Researcher: The target is a VbhA family antitoxin from Deinococcus, and the site spans several helices and the loops beside them. The binder is an antibody Fv.

Target sequence: MTVALHGSTLPDTERQRRQKAVNTARASVRLEGFVLDEFVEGLYAQYVCGELELAEVVAQVQQYARRSA

Starting heavy chain (HC) and light chain (LC): VH: QVQLVQSGAEVKKPGSSVKVSCKASGGSFNNAIINWVRQAPGQGLEWMGGILPVEDEENYAQKFQGRVTITADKSTSTAYMELSSLRSEDTAVYYCARRPATLDPTRFGFDVWGQGTTVTVSS VL: QSVLTQPPSASGTPGQRVTISCSGSSSNIGLYGLNWYQQLPGTAPKLLIYDANKRASGVPDRFSGSKSGTSASLAISGLQSEDEADYYCAAVDVSLKGHVFGGGIKLTVL

Backbone model:
């Protein structure tokens, strides 16, 4: 049994829900004049496809920001 | 629990500058937008600008462009707002407020506010 | 004056329902959602409503929000004396690429 394969192959409804959440987040910051970079967008793409869960996205953004400090 | 703790009250002379700090604890700092909002005595709330620390991007209200500088120290989870060329009409309470920039469910509103920093500009 | 327009004051009596309005434009309220903040005397603002009609954590269900087109409303049912505060609507404005606040409305509970 591979939990990773299950997480990588989301039901269409969950994938669409995640895509809508990511689109809303991106649109929200753009309305405020901010543009997310390719690294952060890549993490969001992995979340949508089920390769990452939300907590992992948050953690990796934090680590990324600290390295660029 | 996410908290924003601001530096203490300031009394300044016209023409000088003030720098207010806002330290975040108990939550994600780099992935949020830290905003600065001021309120003059008896007046409403006025947005000054914000910073998205993960992208190292600032955005300023046009009224304050050229006088305000917003920065962040990601290693200490602290944002700063510096206002220069102070005038008496800059007397106000200055708030920092957090707005989640990512998938946090409160992403549209300022869900955490600092306690406020009173800046008095008088001669 | 303010990009978002609110009446300067409103009043009600305990137990009644009061509605507080906010008017904006297609560049702000007409987009995603808008927020409502409560400011008790001498304190920092507190988020009440986000995304037009969603209550923030810990906010009683007697507070509700709605919007229609470029206008929004905050309704407070079962009015209580502790609801006496200033109330601000707020939104992101795409033309200004930033946040805008209404002028605030002072709610008095008689």
């Amino acid at each position: 049994m591979t939990v990773a394969l299950h997480g990588s192959t989301l039901p269409d409804t969950e994938r669409q829900r995640r895509q809508k959440a990511v689109n809303t987040a991106r649109a929200s910051v753009r309305l405020e004049g901010f543009v997310l970079d390719e690294f952060v967008e890549g993490l969001y793409a992995q979340y949508v496809c089920g390769e990452l869960e939300l907590a992992e996205v948050v953690a990796q953004v934090q680590q990324y920001a600290r390295r660029s400090a | 629990q996410v908290q924003l703790v601001q530096s203490g009250a300031e009394v300044k002379k016209p023409g000088s500058s003030v720098k207010v700090s806002c330290k975040a604890s108990g939550g994600s700092f780099n992935n949020a937008i830290i905003n600065w909002v001021r309120q003059a005595p008896g007046q409403g709330l006025e947005w000054m600008g914000g910073i998205l620390p993960v992208e190292d991007e600032e955005n300023y209200a046009q009224k304050f462009q050229g006088r305000v500088t917003i920065t962040a120290d990601k290693s200490t989870s602290t944002a700063y707002m510096e206002l220069s060329s102070l005038r008496s009409e800059d007397t106000a309470v200055y708030y920092c407020a957090r707005r989640p920039a990512t998938l946090d469910p409160t992403r549209f509103g300022f869900d955490v506010w600092g306690q406020g920093t009173t800046v008095t500009v008088s001669s | 004056q303010s990009v978002l327009t609110q009446p300067p004051s409103a009043s009600g009596t305990p137990g009644q329902r009061v509605t507080i309005s906010c008017s904006g434009s297609s560049s702000n309220i007409g987009l995603y959602g808008l927020n409502w903040y409560q400011q008790l005397p001498g304190t920092a603002p507190k988020l009440l409503i986000y995304d037009a009609n969603k209550r923030a954590s810990g906010v009683p269900d007697r507070f509700s929000g709605s919007k229609s087109g470029t206008s929004a409303s905050l309704a407070i049912s079962g009015l209580q004396s502790e609801d006496e505060a200033d109330y601000y609507c707020a939104a992101v404005d795409v033309s200004l690429k930033g946040h805008v606040f209404g002028g605030g409305i002072k709610l008095t509970v008689l």

How do they meet?

Modeller: Every structure and binding outcome here is computed, and none comes from an assay. Numbering runs sequentially along each chain, with no antibody scheme. HC CDR1 and CDR2 surround target Phe34 and reach the last helix. HC Arg99 forms a salt bridge with target Glu32, and the LC covers target Leu31.

Researcher: What does glutamine in place of HC Glu57, in CDR2, do?

Modeller: The variant is predicted to bind more tightly and becomes the template, the design that further swaps build on. Both residues lie against target Phe34 and hydrogen bond to the Val35 backbone, while HC Ser28 gains a hydrogen bond to target Gln62. Shedding a negative charge may help near the target's acidic Glu32 and Asp37.

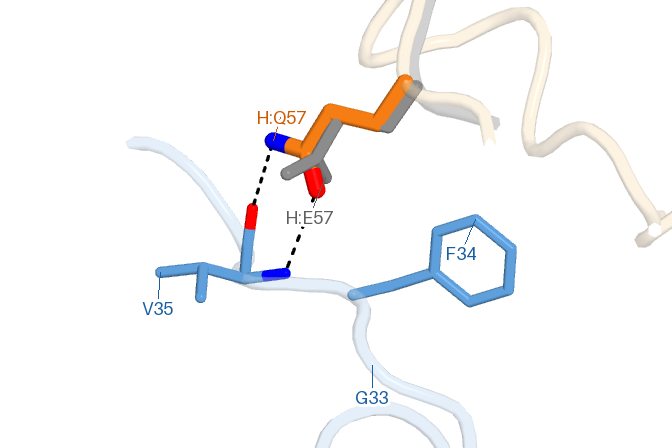
Glutamine (orange) in place of HC Glu57 (gray), with target Gly33, Phe34 and Val35 (blue). These views use one predicted model apiece and draw its polar contacts as dashes; the text goes by what most predictions agree on, which may be fewer bonds.

Researcher: And phenylalanine in place of HC Asn59, in the same loop?

Modeller: Predicted affinity is far lower, so the template stands. Asparagine hydrogen bonds to the backbone of target Glu32 and rests against Phe34. The variant cannot be placed reliably, but a bulky ring unable to make that bond probably fits poorly here.

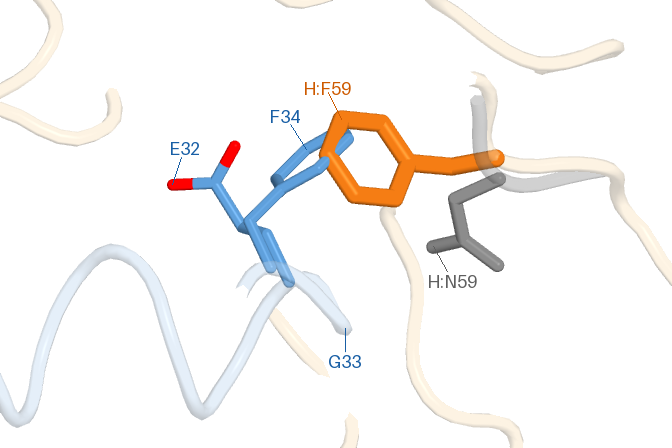
Phenylalanine in place of HC Asn59, overlaid on the template's pose, with target Glu32, Gly33 and Phe34.

Researcher: What about tryptophan in place of the neighbouring HC Glu58?

Modeller: Predicted affinity is about the same, and glutamate stays. Either side chain only grazes target Phe34, so the large ring finds no new surface to cover.

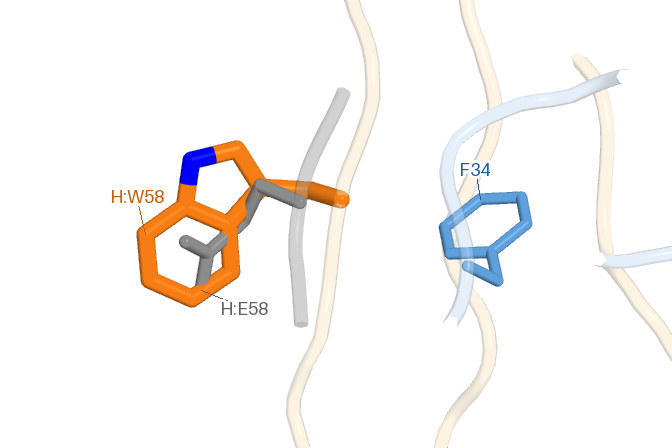
Tryptophan in place of HC Glu58, with target Phe34.

Researcher: In HC CDR3, how does leucine in place of Ala101 fare?

Modeller: It is predicted to bind more tightly and joins the template. Alanine just brushes target Val29, whereas leucine also brushes Tyr44. The hydrogen bond from HC Ser28 disappears. A longer nonpolar side chain may fill spare room, though such light contact explains little.

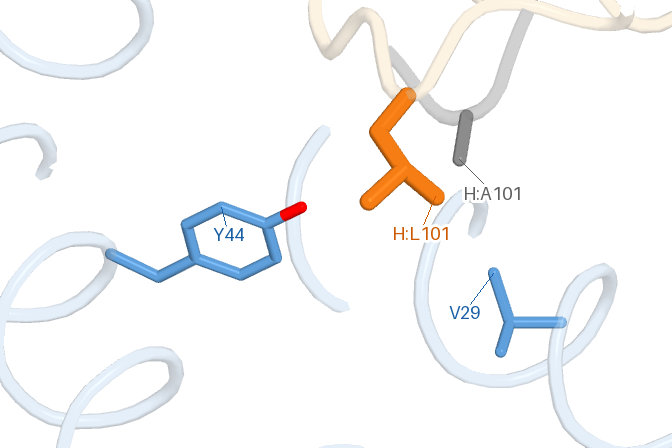
Leucine in place of HC Ala101, with target Val29 and Tyr44.

Researcher: And alanine in place of LC Val94, in CDR3?

Modeller: Predicted binding hardly changes, so valine remains. Valine sits against target Leu31 and alanine scarcely reaches it, suggesting that this particular contact contributes little.

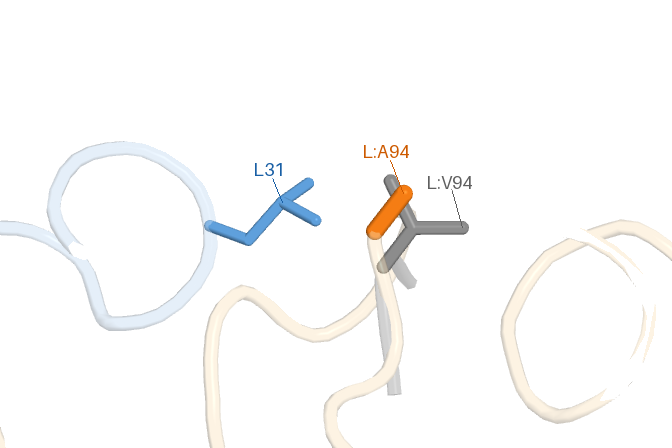
Alanine in place of LC Val94, with target Leu31.

Researcher: What about glycine in place of HC Ile33, in CDR1, with asparagine in place of HC Val54, in CDR2?

Modeller: The pair is predicted to bind far more weakly and is dropped. In the template, isoleucine covers target Phe34, and valine meets target Tyr64 and Ala65. No dependable arrangement emerges for the variant. Losing nonpolar surface at both patches is a plausible cause, but the swaps cannot be judged separately.

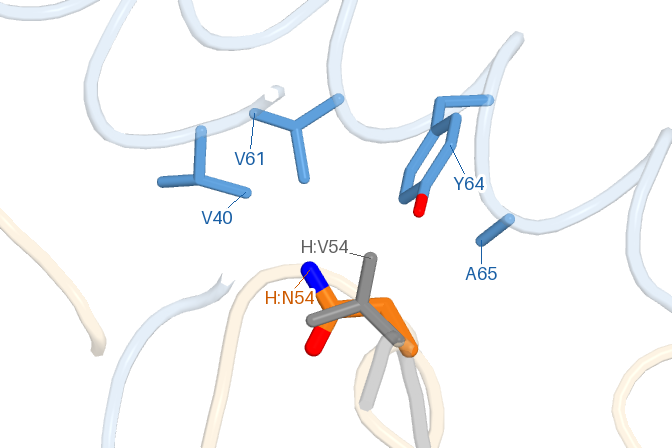
Asparagine in place of HC Val54, with target Val40, Val61, Tyr64 and Ala65.

Researcher: And tyrosine in place of LC Gly33, in CDR1, with proline in place of LC Val94?

Modeller: Predicted affinity is higher, and both enter the template. Glycine has no consistent contact, while tyrosine lies against target Ser28 and Leu31. Proline keeps valine's contact with Leu31, though LC Tyr32 loses its own. Farther off, HC Gly27 gains a backbone hydrogen bond to target Gln62. The ring may cover the helix better and proline may stiffen its loop, but neither earns the credit alone.

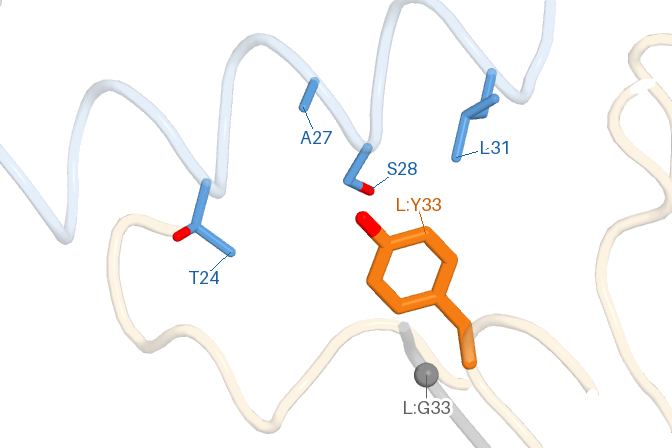
Tyrosine in place of LC Gly33, with target Thr24, Ala27, Ser28 and Leu31.

Researcher: What does valine in place of HC Gly50, in CDR2, do?

Modeller: It is predicted to bind more weakly, so glycine stays. Valine presses against target Phe34, which glycine hardly reaches, but HC Ile33 loses its contact with that ring. The added bulk seems to disturb existing packing.

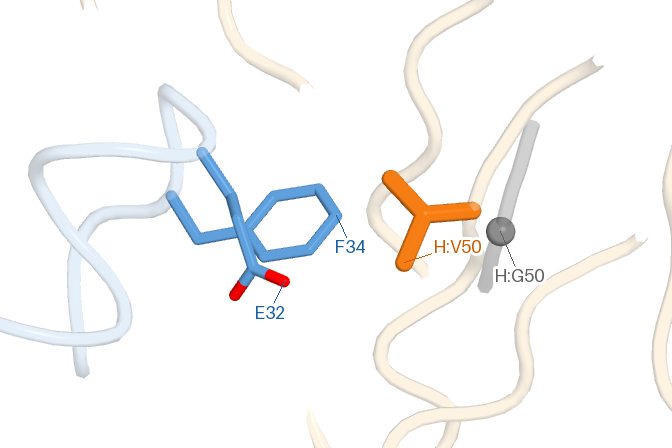
Valine in place of HC Gly50, with target Glu32 and Phe34.

Researcher: How about serine in place of LC Lys97, in CDR3?

Modeller: Predicted affinity is essentially unchanged, and the template is kept. Lysine lies along target Gly33, while serine only skims Leu31. LC His99 also loses its hydrogen bond to target Glu32, with no evident net cost.

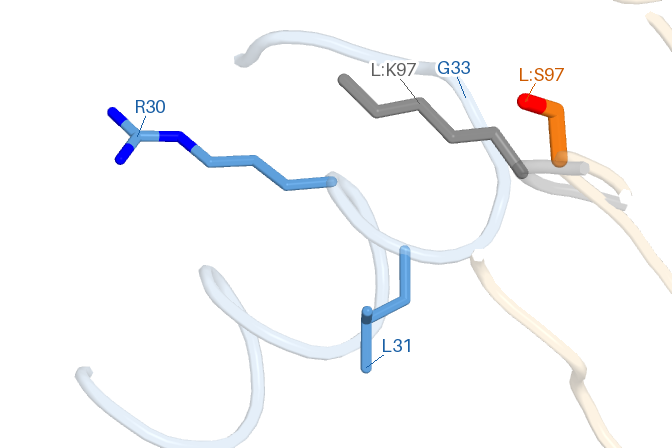
Serine in place of LC Lys97, with target Arg30, Leu31 and Gly33.

Researcher: And tyrosine in place of LC Pro94?

Modeller: It is predicted to bind about as tightly, so proline stays. Both contact target Leu31. LC Tyr33 loses its packing against the helix while HC Phe108 gains some on target Ala25, so the changes may offset each other.

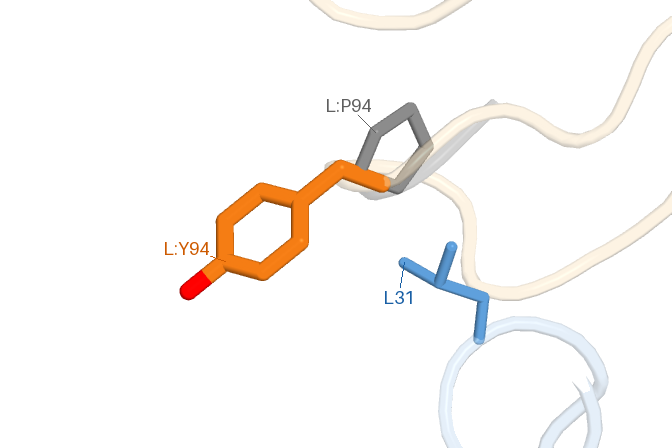
Tyrosine in place of LC Pro94, with target Leu31.

Researcher: What about aspartate in place of HC Glu55, in CDR2, with arginine in place of LC Tyr33?

Modeller: Predicted affinity is lower, and neither is kept. Glutamate rests on target Leu36 and Asp37 and hydrogen bonds to the Asp37 backbone. The shorter aspartate loses those contacts yet remains near Asp37's negative charge. Arginine only grazes target Thr24 and Ser28, giving up tyrosine's packing. Either swap could be responsible.

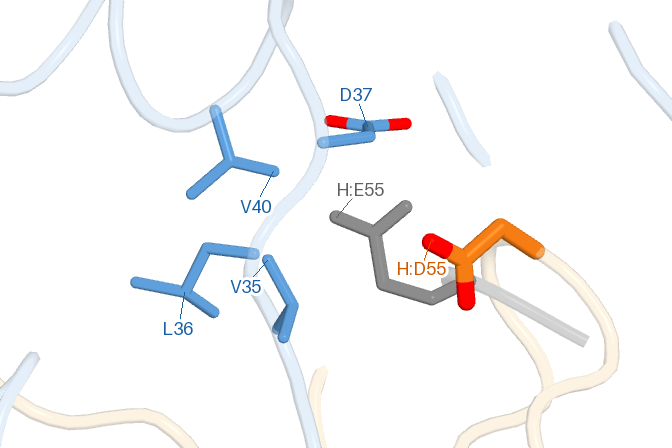
Aspartate in place of HC Glu55, with target Val35, Leu36, Asp37 and Val40.

Researcher: In HC CDR3, what comes of tyrosine in place of Arg99 with arginine in place of Thr102?

Modeller: This variant is predicted to bind much more weakly and is set aside. Tyrosine still hydrogen bonds to target Ser28 but cannot form the salt bridge to Glu32. The new arginine, like threonine, scarcely meets target Ala25, and HC Phe108 loses its packing on the helix. A positive charge elsewhere in the loop apparently does not replace the bridge.

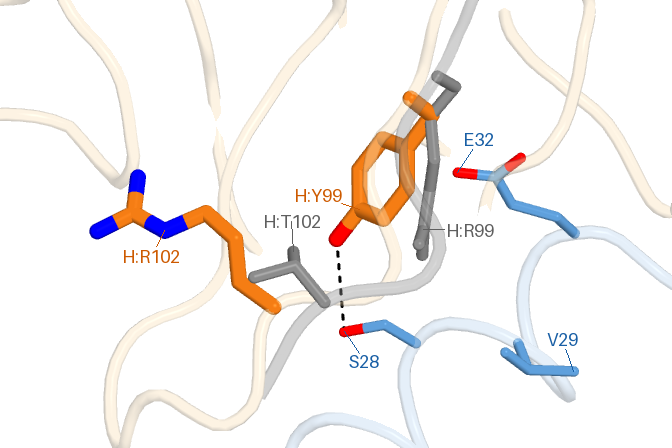
Tyrosine in place of HC Arg99 and arginine in place of HC Thr102, with target Ser28, Val29 and Glu32.

Researcher: And phenylalanine in place of HC Glu55?

Modeller: Predicted affinity is far lower, so glutamate stays. The ring touches target Val35, Leu36, Asp37 and Val40 and removes the close pairing of negative charges, but the hydrogen bond to the Asp37 backbone is gone. Aspartate loses it too, which suggests that reaching this backbone matters more than extra packing.

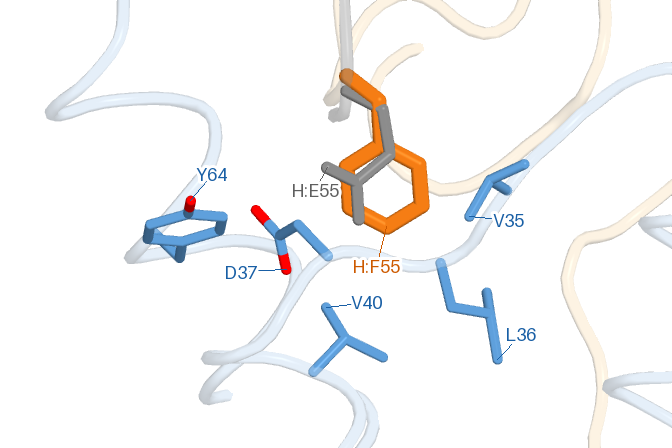
Phenylalanine in place of HC Glu55, with target Val35, Leu36, Asp37, Val40 and Tyr64.

Researcher: What does asparagine in place of HC Arg99 do?

Modeller: It is predicted to bind far more weakly, and arginine is retained. Asparagine hydrogen bonds to target Glu32, but the salt bridge and the bond to target Ser28 both vanish. This swap isolates the position and points to a need for arginine's charge and reach.

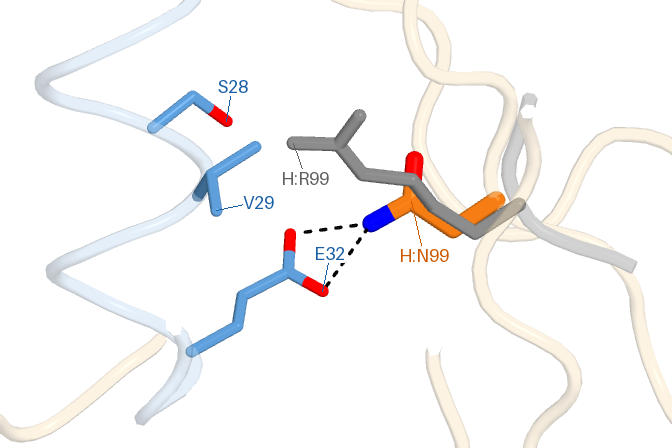
Asparagine in place of HC Arg99, with target Ser28, Val29 and Glu32.

Researcher: How about leucine in place of HC Phe108, in CDR3, with threonine in place of LC Tyr33?

Modeller: Predicted affinity stays roughly level, and the template stands. Phenylalanine covers target Thr24 and Ser28, whereas leucine just brushes Ser28, and threonine makes no lasting contact where tyrosine did. LC Tyr32, however, now meets target Ser28 and hydrogen bonds to Glu32. That may compensate, so neither replaced ring looks indispensable.

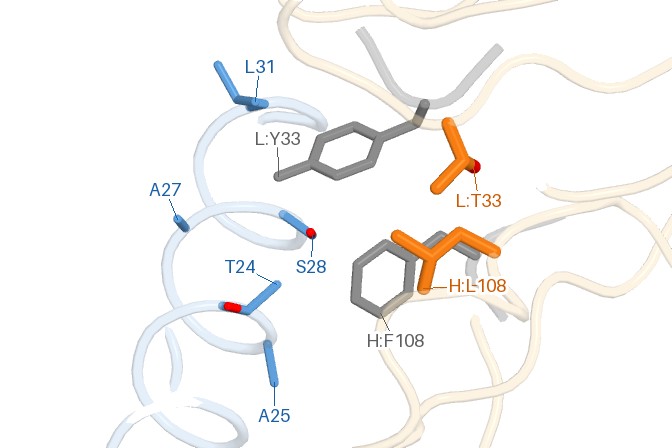
Leucine in place of HC Phe108 and threonine in place of LC Tyr33, with target Thr24, Ala25, Ala27, Ser28 and Leu31.

Researcher: And phenylalanine in place of HC Asn31, in CDR1, with tyrosine in place of HC Arg99?

Modeller: Predicted affinity is much lower, and both are dropped. Phenylalanine keeps asparagine's contact with target Val61 and adds Val40 and Tyr44. Tyrosine again bonds to target Ser28 without bridging to Glu32. Every variant lacking Arg99 shares that loss, making it the likely cause, while the phenylalanine's own effect remains unknown.

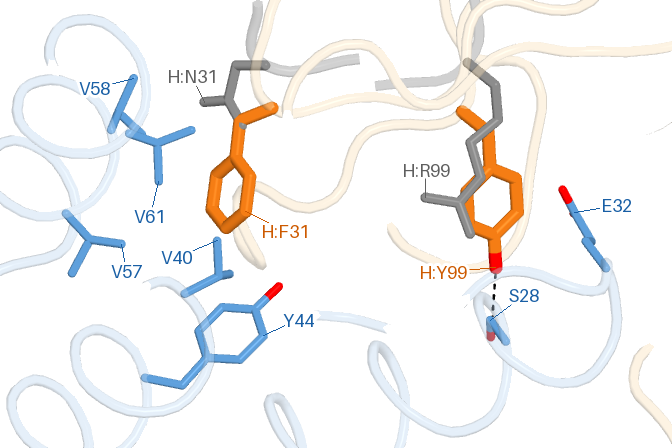
Phenylalanine in place of HC Asn31 and tyrosine in place of HC Arg99, with target Ser28, Glu32, Val40, Tyr44 and Val61.

Researcher: What about tyrosine in place of LC Lys97?

Modeller: Predicted binding is much the same, so lysine stays. Both lie against target Gly33. As with serine, LC His99 loses its hydrogen bond to target Glu32, and the position appears tolerant.

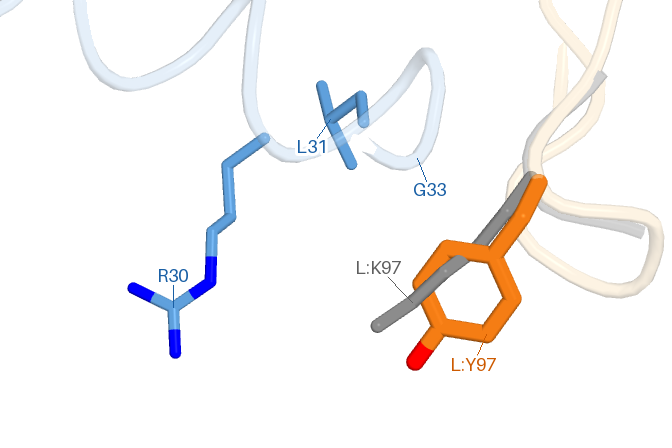
Tyrosine in place of LC Lys97, with target Arg30, Leu31 and Gly33.

Researcher: Which design is best overall?

Modeller: The template carrying HC Gln57, HC Leu101, LC Tyr33 and LC Pro94. It is predicted to bind far more tightly than the start, and its interface is modelled with confidence.

Final sequences: VH: QVQLVQSGAEVKKPGSSVKVSCKASGGSFNNAIINWVRQAPGQGLEWMGGILPVEDQENYAQKFQGRVTITADKSTSTAYMELSSLRSEDTAVYYCARRPLTLDPTRFGFDVWGQGTTVTVSS VL: QSVLTQPPSASGTPGQRVTISCSGSSSNIGLYYLNWYQQLPGTAPKLLIYDANKRASGVPDRFSGSKSGTSASLAISGLQSEDEADYYCAAVDPSLKGHVFGGGIKLTVL

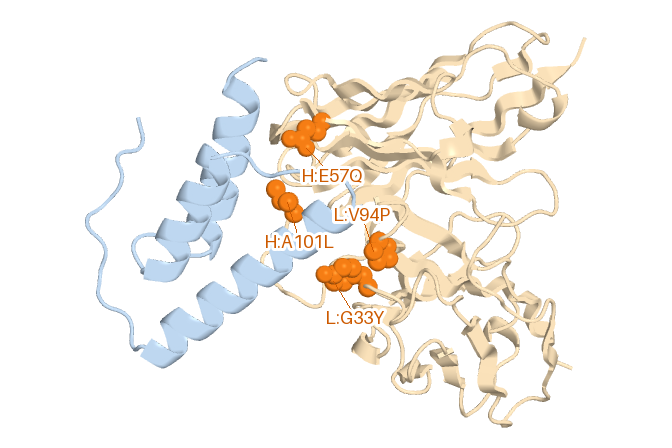
The final complex, with the target pale blue, the binder pale orange and side chains that differ from the start as orange spheres.

Researcher: So what does this target want from a binder?

Modeller: The predictions favor well-placed polar groups: arginine at HC 99 for target Glu32 and Ser28, and HC Glu55, Gln57 and Asn59 for the target backbone from Glu32 to Asp37. At HC 57, the neutral amide is preferred to the acid.

Nonpolar contacts surround these. HC Ile33 and Leu52 cover target Phe34, HC Val54 meets target Tyr64 and Ala65, and HC Leu103 sits among target Val22, Tyr44, Tyr47 and Leu54, though none of these binder residues is varied alone. The predictions also favor leucine at HC 101 and the LC Tyr33 and Pro94 pair beside target Leu31. HC 58, LC 94 and LC 97 tolerate quite different side chains.

They argue against adding bulk at HC 50 or 59, removing the nonpolar side chains at HC 33 and 54 together, and trading the salt bridge or a hydrogen bond to that target loop's backbone for more packing.